# Shaping an antibody Fv against a DUF4372 domain-containing protein

The target is a bacterial DUF4372 domain-containing protein.

Target sequence: MIMPTKHTHFSESLLGFGGYLLKMINSKRTVDSLWNEYQKDLSRKNYTAKHNFDNFLLTLVFLHSVGAIEERGGGVVKCS

Starting Fv, with heavy (HC) and light (LC) chains each numbered sequentially: VH: EVTLKESGPALVKPTQTLTLTCTFSGFSKLQAHLAKGWIRQPPGKALEWLANIWVFGTKDYNPSLKNRLTISKDTSKNQVVLTMTNMDPVDTATYYCARIFKRAFDVWGQGTMVTVSS VL: DIQMTQSPSSLSASVGDRVTITCLASEDIDKYLAWYQQKPGKAPKLLIYAASSLESGVPSRFSGSGSGTDYTLTISSLQPEDFATYYCQQSYSDLFTFGGGTKVEIK

Predicted structure:
Amino acid sequence: MIMPTKHTHFSESLLGFGGYLLKMINSKRTVDSLWNEYQKDLSRKNYTAKHNFDNFLLTLVFLHSVGAIEERGGGVVKCS
Amino acid sequence: EVTLKESGPALVKPTQTLTLTCTFSGFSKLQAHLAKGWIRQPPGKALEWLANIWVFGTKDYNPSLKNRLTISKDTSKNQVVLTMTNMDPVDTATYYCARIFKRAFDVWGQGTMVTVSS
Amino acid sequence: DIQMTQSPSSLSASVGDRVTITCLASEDIDKYLAWYQQKPGKAPKLLIYAASSLESGVPSRFSGSGSGTDYTLTISSLQPEDFATYYCQQSYSDLFTFGGGTKVEIK
Repeated sequence: MIMPTKHTHFSESLLGFGGYLLKMINSKRTVDSLWNEYQKDLSRKNYTAKHNFDNFLLTLVFLHSVGAIEERGGGVVKCS
Repeated sequence: EVTLKESGPALVKPTQTLTLTCTFSGFSKLQAHLAKGWIRQPPGKALEWLANIWVFGTKDYNPSLKNRLTISKDTSKNQVVLTMTNMDPVDTATYYCARIFKRAFDVWGQGTMVTVSS
Repeated sequence: DIQMTQSPSSLSASVGDRVTITCLASEDIDKYLAWYQQKPGKAPKLLIYAASSLESGVPSRFSGSGSGTDYTLTISSLQPEDFATYYCQQSYSDLFTFGGGTKVEIK
């Protein structure tokens, strides 16, 4: 389980990032559109945790492995 | 420094099955999950999309070739494999693999020429 | 599936000319369009993604524009190295399609 440590803000943890990304997945979203929206939120300071693209992919792999999202063609959807 | 390289037979007889392997390097292990596609180009003709394999293994195929194509990946080997059944001389083409990023083919292999002939 | 009609199929131009290539999609593709350059014997190279975004390392004389069904690649001042075949490609659908190509030749 990817958990925040006492030296890591929750928004900086991959679990916190996963929660943020799940909120972004209201309908089918391409991986690229999610990344672009995160970059917009980061630049607008609507979300402040900095993650590189590898951490973004790791977070998506985690969400997929726990059944929180599934792939639909070139995009992802939230599982109900 | 990200590279893709196609490998497979240069010559295939009609009715045989073609298997092409795309090997990629210079990726992080996580970036090896990025989607890949196959494209072909008959000599002197336009590019034709064949198939994509998406981040989590979902696949999409050119509808006109769907019953002849199979795409798979092995992320641990950094490989994507395309299989095309019942080859015909009209399938003679250069076959490319490419990475999909931002819904475009941003990195291409150099291509491999496949001739289908008796 | 979404058909891409590219025009012209070929054109002749001189160094320094402004060159315009168009792609017409059979339905609204919401700027999910890429442009590629291909020289003889070489793999295609990405120039433009998302209709107007310039790929890293591509000269600024290349630009893309358009929306809905109508898209344009412009070369503002043609250089000797720009004589090539150009392809558009839609990625709105998960079933990608290419245009028929435009060959740009020296006059």

All structures and binding changes described here are computed predictions, not measurements.

## Around the target's E71 strand and glycine loop

Trial 1 concerns HC T58Q and HC K102H: predicted binding worsens sharply. In the starting design, HC T58 hydrogen-bonds to target E71 and lies against target G73, while the HC K102 backbone bonds to target D32. The variant cannot be placed reliably on the target, and neither swap can be blamed alone. The starting design remains the template, the design on which further swaps are made.

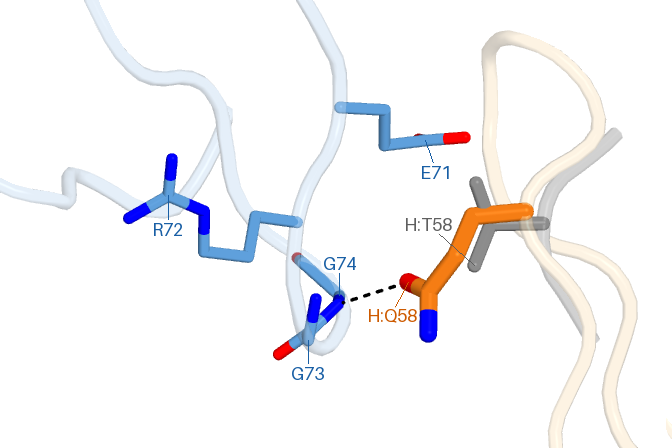
HC T58Q is shown with the old side chain in gray, the new one in orange, and target E71, R72, G73 and G74 in blue. Only one of the repeated predictions is pictured each time, with dashes for its possible hydrogen bonds; a bond that most other predictions lack is treated as absent in the text.

Introduce HC T58S in trial 2 and you get an improvement in predicted binding. Serine keeps the backbone bond to target E71 and the packing against target E71 and G73, but trades the other bond to E71 for one to the G73 backbone. Shedding threonine's methyl group may let the hydroxyl settle more comfortably beside this loop. The variant becomes the template.

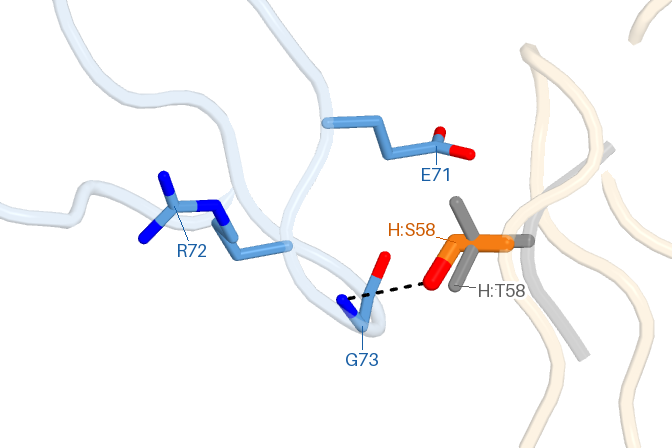
HC T58S is shown beside target E71, R72 and G73.

With LC D94N in trial 3, predicted affinity falls steeply. This CDR-L3 aspartate forms a salt bridge with target K28, rests on target G73 and hydrogen-bonds to the target G74 backbone. Asparagine has nearly the same shape but no charge, and it yields no dependable bound structure. The negative charge therefore seems important, and LC D94 stays.

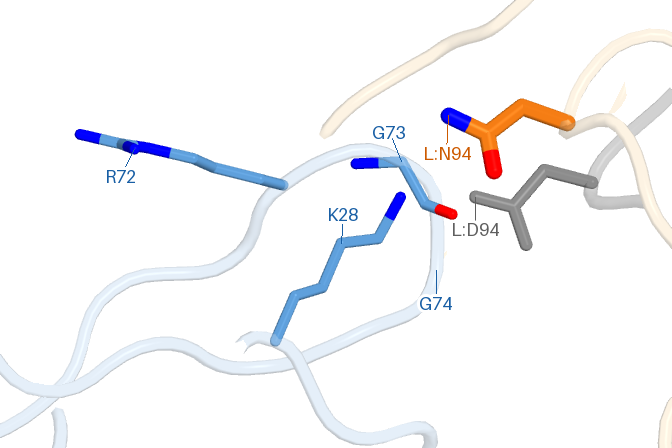
LC D94N is shown with target K28, R72, G73 and G74.

## The helical face and its borders

Trial 4 combines HC Q31N, V55P, G57P and R103F: modelled binding becomes much worse. In the template, HC Q31 bonds to target D54, HC R103 lies against target T30, and the backbones of HC V55 and G57 both bond to target E71. Proline lacks an amide hydrogen and restricts the backbone, so it could disrupt that grip. The variant's placement is too uncertain to confirm this, and all four swaps are dropped.

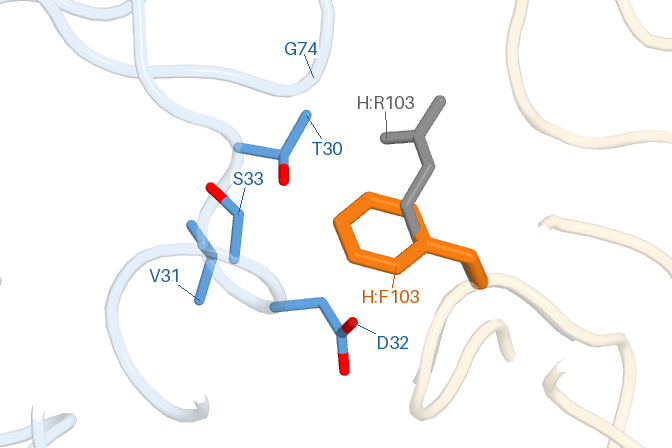
HC R103F, overlaid on the earlier design's pose, is shown with target T30, V31, D32, S33 and G74.

Introducing HC Q31Y and HC R103K in trial 5 brings a large decline in predicted binding. Tyrosine packs against target F53 and D54 but gives up glutamine's hydrogen bond to D54. Lysine preserves the contact with target T30. Elsewhere, HC K102 gains packing against target D32, and HC S58 loses it against target G73. The lost hydrogen bond is a plausible cost, though the swaps are not separated. Neither is kept.

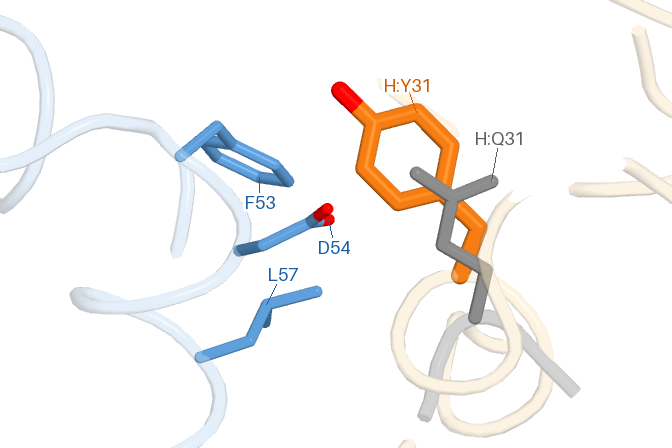
HC Q31Y is shown beside target F53, D54 and L57.

With HC L30K, F56N and D60Y plus LC D94N in trial 6, computed affinity falls far below the template's, and no clear binding mode emerges. HC D60 only grazes the target, but HC L30 packs against target D54, L57 and L58, and HC F56 against target L60, V61, H64 and E71. Polar replacements probably suit this largely hydrophobic surface poorly. However, LC D94N is damaging enough alone to account for the result. The set is discarded.

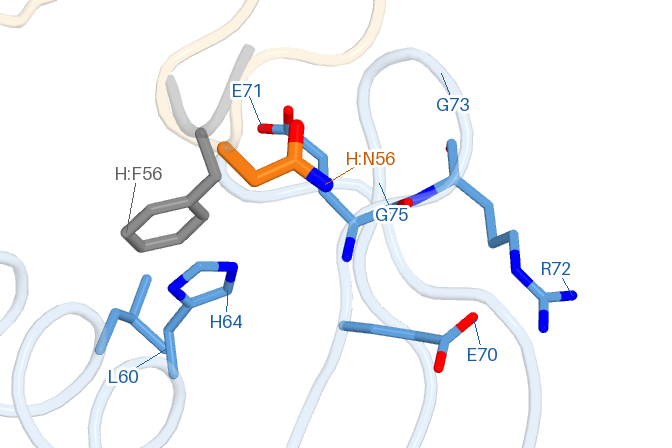
HC F56N, overlaid on the earlier design's pose, is shown with target L60, H64, E70, E71, R72, G73 and G75.

Trial 7 takes HC L34A alone: predicted binding worsens greatly. The CDR-H1 leucine rests against target F53, and trimming it to a methyl group leaves the complex without a trustworthy arrangement. Alanine is probably too short to reach the helix, so the template keeps leucine.

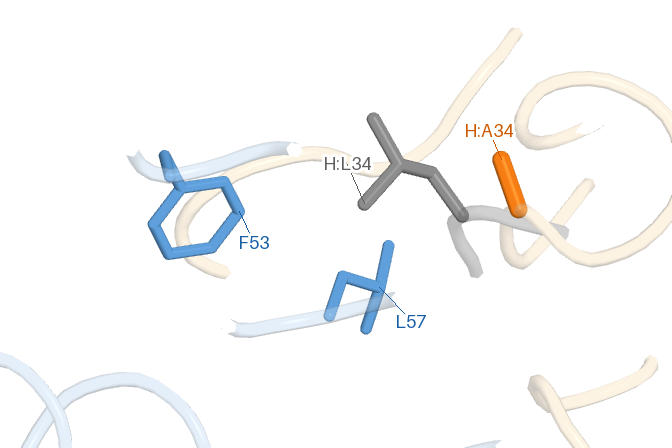
HC L34A is shown with target F53 and L57.

Make HC F56H and LC Y32K in trial 8 and you get a steep decline in expected binding, with no settled position for the Fv. LC Y32 has no consistent target contact, whereas HC F56 lies against target L60, V61 and H64. Suspicion falls on the smaller, more polar histidine ring, although an indirect effect of the LC swap remains possible. Both are dropped.

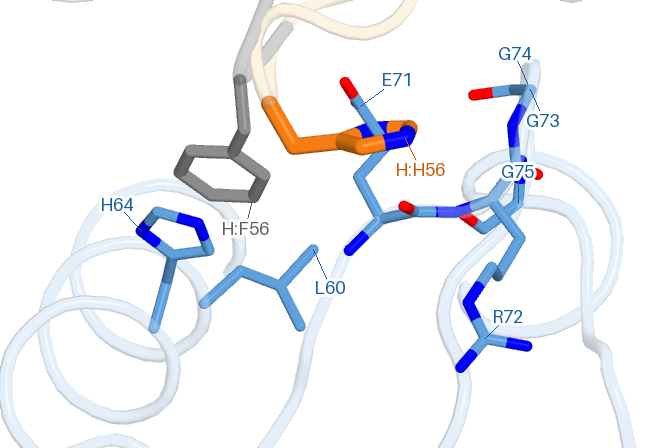
HC F56H, overlaid on the earlier design's pose, is shown with target L60, H64, E71, R72, G73, G74 and G75.

With HC L34R and LC K31N in trial 9, predicted affinity drops sharply. Arginine keeps the packing against target F53 and adds a salt bridge to target D54, but HC Q31 loses its hydrogen bond to that same aspartate. LC position 31 makes no lasting contact before or after. Arginine may be displacing an existing partner, a reminder that a new salt bridge need not be a net gain. The template stands.

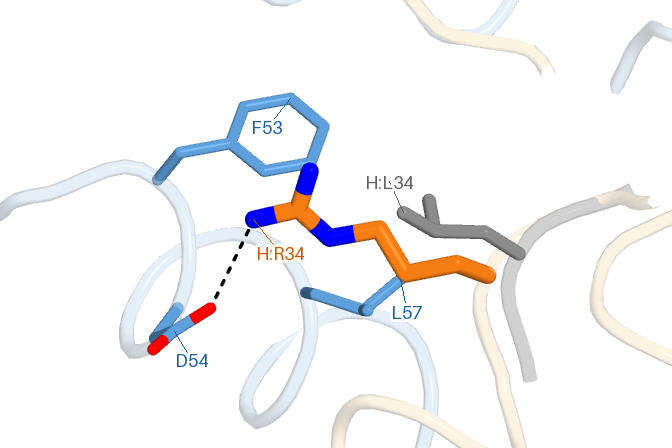
HC L34R is shown beside target F53, D54 and L57.

Trial 10 pairs HC L34V with HC V55H: modelled binding worsens. Valine gives up leucine's packing against target F53 and only brushes target L57. Histidine keeps the backbone bond to target E71 and reaches target V31, while HC H33 gains contact with target V61. These additions apparently fail to offset the shorter side chain at HC 34 and another loss of the bond between HC Q31 and target D54. Neither swap is retained.

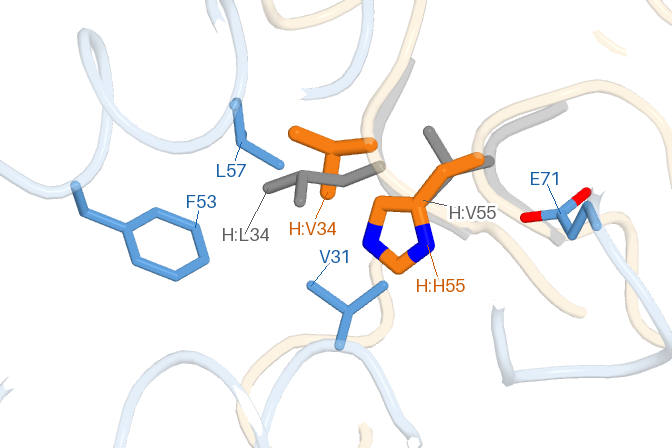
HC V55H and HC L34V are shown with target V31, F53, L57 and E71.

## CDR-H2 and the rim of the interface

Introduce HC V55L and HC K102R in trial 11 and predicted binding improves. The longer leucine reaches target L57 while preserving the backbone bond to target E71. Arginine, like the lysine before it, only skims target D32. Nearby, HC S58 trades its bond to the target G73 backbone for one to E71, and HC W54 loses its packing against target E71. Added hydrophobic contact is a reasonable explanation for the gain, but this trial cannot divide the credit. Both swaps enter the template.

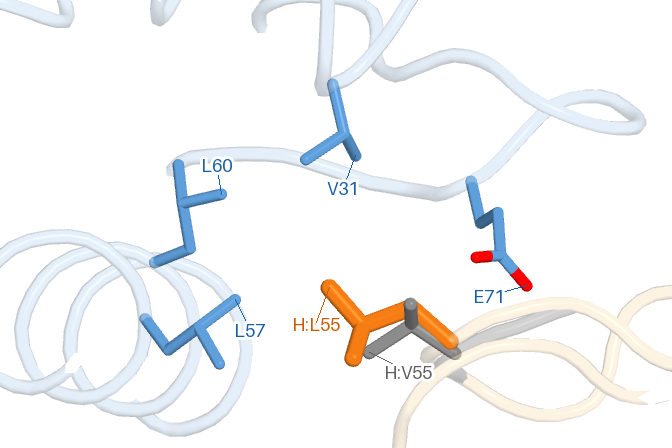
HC V55L is shown with target V31, L57, L60 and E71.

With HC G57D and HC D60T in trial 12, computed affinity stays about where it was. Aspartate at HC 57 makes the same backbone bond to target E71 as glycine. HC 60 remains marginal, going from a light touch on target G73 and G74 to one on G73 alone. The pair appears tolerated but is not carried forward.

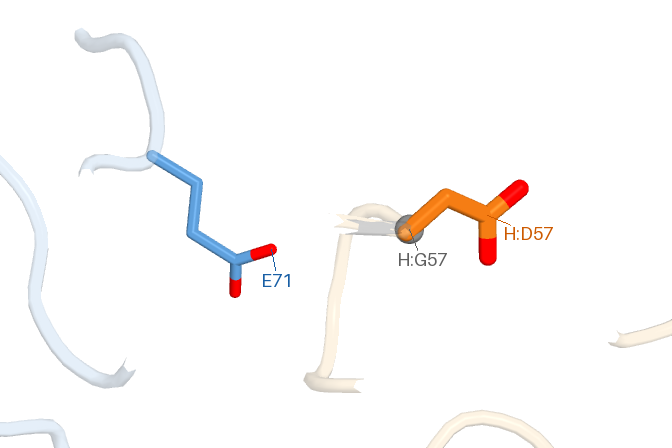
HC G57D is shown beside target E71.

Trial 13 brings together HC K29P, H33R and D60T with LC S53N: predicted binding improves. Arginine at HC 33 packs against target V61, where histidine has no stable contact in the template. HC T60 only grazes target G73, and HC 29 and LC 53 make no consistent contact in either form. Meanwhile, HC S58 switches a hydrogen bond from target E71 back to the G73 backbone, and HC L55 loses its packing against target L57. Arginine's reach may help, as might a loop stiffened by proline, but neither is isolated. All four swaps join the template.

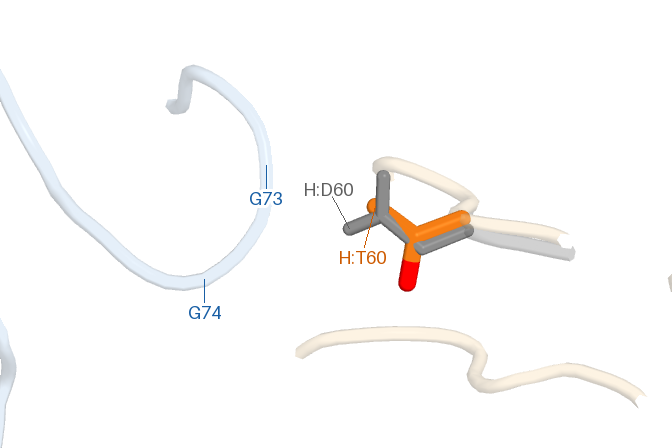
HC D60T is shown with target G73 and G74.

## The hydrophobic patch and the D32 edge

Introducing HC L34R alone in trial 14 gives a decline in modelled binding. Leucine packs against target L57 in this template, and so does arginine, but HC F56 loses its contact with target V76. The contacts explain little beyond that. Since alanine, valine and arginine all appear in poorer variants, this site seems to prefer leucine's combination of length and nonpolar character. Leucine stays.

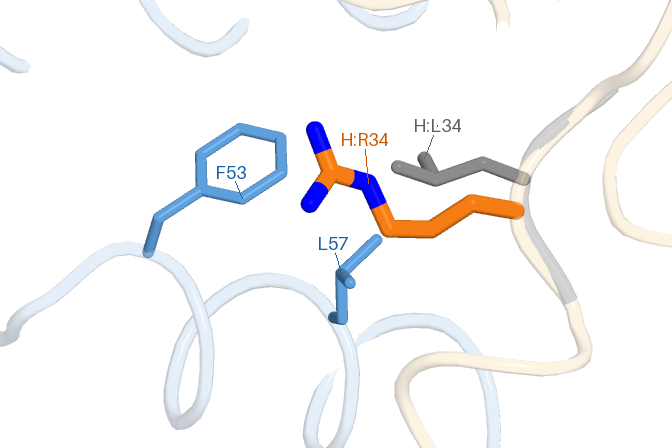
HC L34R is shown beside target F53 and L57.

With HC F56Q in trial 15, predicted affinity falls dramatically, and the bound arrangement becomes uncertain. The phenylalanine spans target L60, V61 and H64 on the helix and target E71 and V76 on the strands. This single swap isolates its importance: a flexible, polar amide presumably cannot replace a broad, nonpolar ring. The template keeps HC F56.

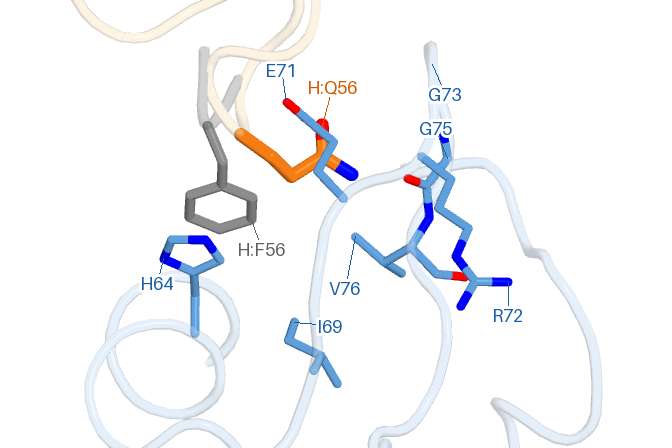
HC F56Q, overlaid on the earlier design's pose, is shown with target H64, I69, E71, R72, G73, G75 and V76.

Trial 16 concerns HC F56I, R102Y and R103T with LC D94F: expected binding worsens severely, and no reliable complex emerges. The swaps remove the ring at HC 56, the arginines beside target D32 and T30, and the charge that pairs with target K28. Single swaps have already shown HC 56 and LC 94 to be sensitive, so this result cannot tell us whether isoleucine alone would serve. None is kept.

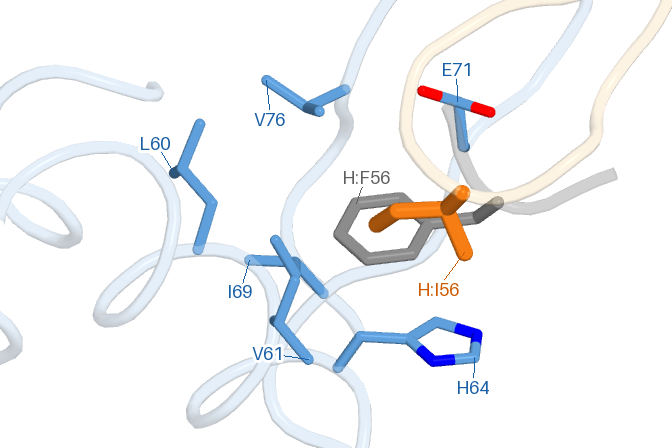
HC F56I is shown with target L60, V61, H64, I69, E71 and V76.

Introduce HC R102K in trial 17 and you get essentially no shift in predicted binding. The restored lysine makes a backbone bond to target D32, which arginine only brushes, and HC S58 shifts its hydrogen bonding from target G73 toward E71. Either basic residue seems acceptable. This points to HC V55L as the likelier source of the gain in trial 11, although the template has changed since then. HC R102 is retained.

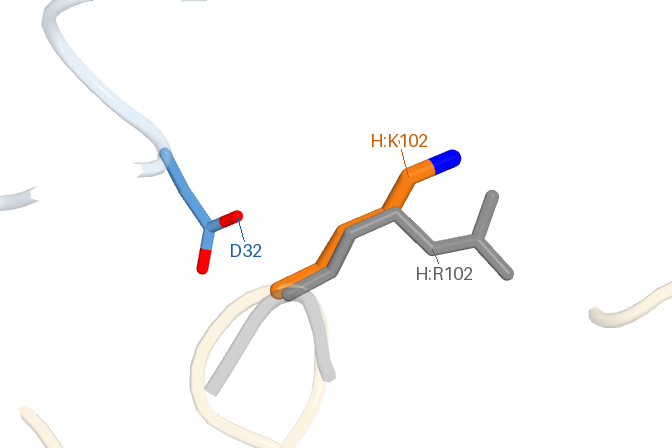
HC R102K is shown beside target D32.

With HC L30R, R33M, L55K and S58W in trial 18, computed affinity falls a long way. In the template, HC L30 covers target D54, L57 and L58, HC R33 meets target V61, and HC L55 and S58 hold target E71. New charges near the target's leucines could be costly, as could tryptophan's bulk beside its glycine loop. The variant has no dependable placement from which to judge, and the template is unchanged.

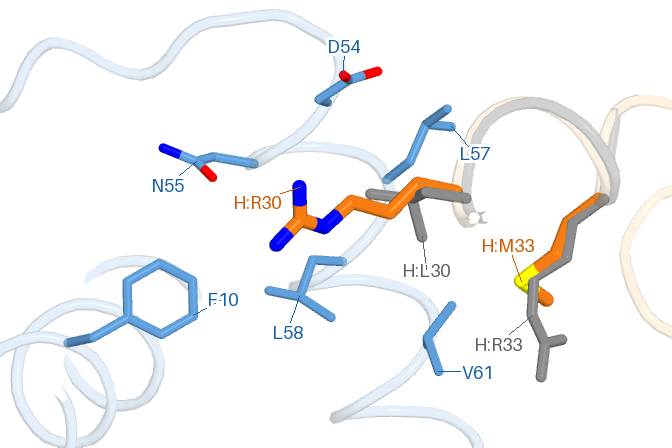
HC L30R and HC R33M are shown with target F10, D54, N55, L57, L58 and V61.

## The interface as a whole

The best design is the template established in trial 13. It carries HC K29P, H33R, V55L, T58S, D60T and K102R together with LC S53N. It is predicted to bind far better than the starting Fv, and its interface is modelled with confidence.

Final sequence: VH: EVTLKESGPALVKPTQTLTLTCTFSGFSPLQARLAKGWIRQPPGKALEWLANIWLFGSKTYNPSLKNRLTISKDTSKNQVVLTMTNMDPVDTATYYCARIFRRAFDVWGQGTMVTVSS VL: DIQMTQSPSSLSASVGDRVTITCLASEDIDKYLAWYQQKPGKAPKLLIYAASNLESGVPSRFSGSGSGTDYTLTISSLQPEDFATYYCQQSYSDLFTFGGGTKVEIK

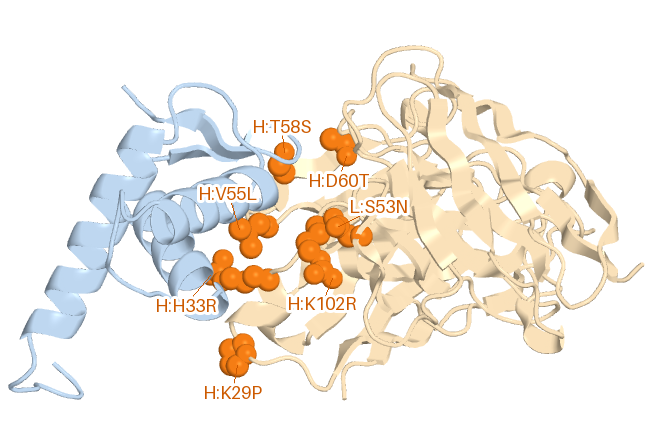
The whole final complex is shown with the target in pale blue, the binder in pale orange, and side chains that differ from the start as orange spheres.

The predictions favor a binder that covers the target's helical face with nonpolar side chains. Single swaps support phenylalanine at HC 56, against target L60, V61, H64 and V76, and leucine at HC 34, near target F53 and L57. HC L30, R33 and F101 extend this packing, while HC W54 lies on target G73 and G74 and HC R103 on target T30, though their separate contributions are untested.

Among polar contacts, the predictions favor aspartate at LC 94 opposite target K28, a CDR-H2 backbone that bonds to target E71 from HC 55 through 58, and a small hydroxyl side chain at HC 58. Less directly, they support leucine at HC 55 and glutamine at HC 31 as a partner for target D54. HC 102 accepts lysine or arginine.

The clearest changes to avoid are neutralizing LC 94, making HC 56 polar, and shrinking or charging HC 34. Prolines in the stretch that holds target E71, bulky residues at HC 58 and positive charges at HC 30 are also suspect, but that evidence comes only from combined swaps.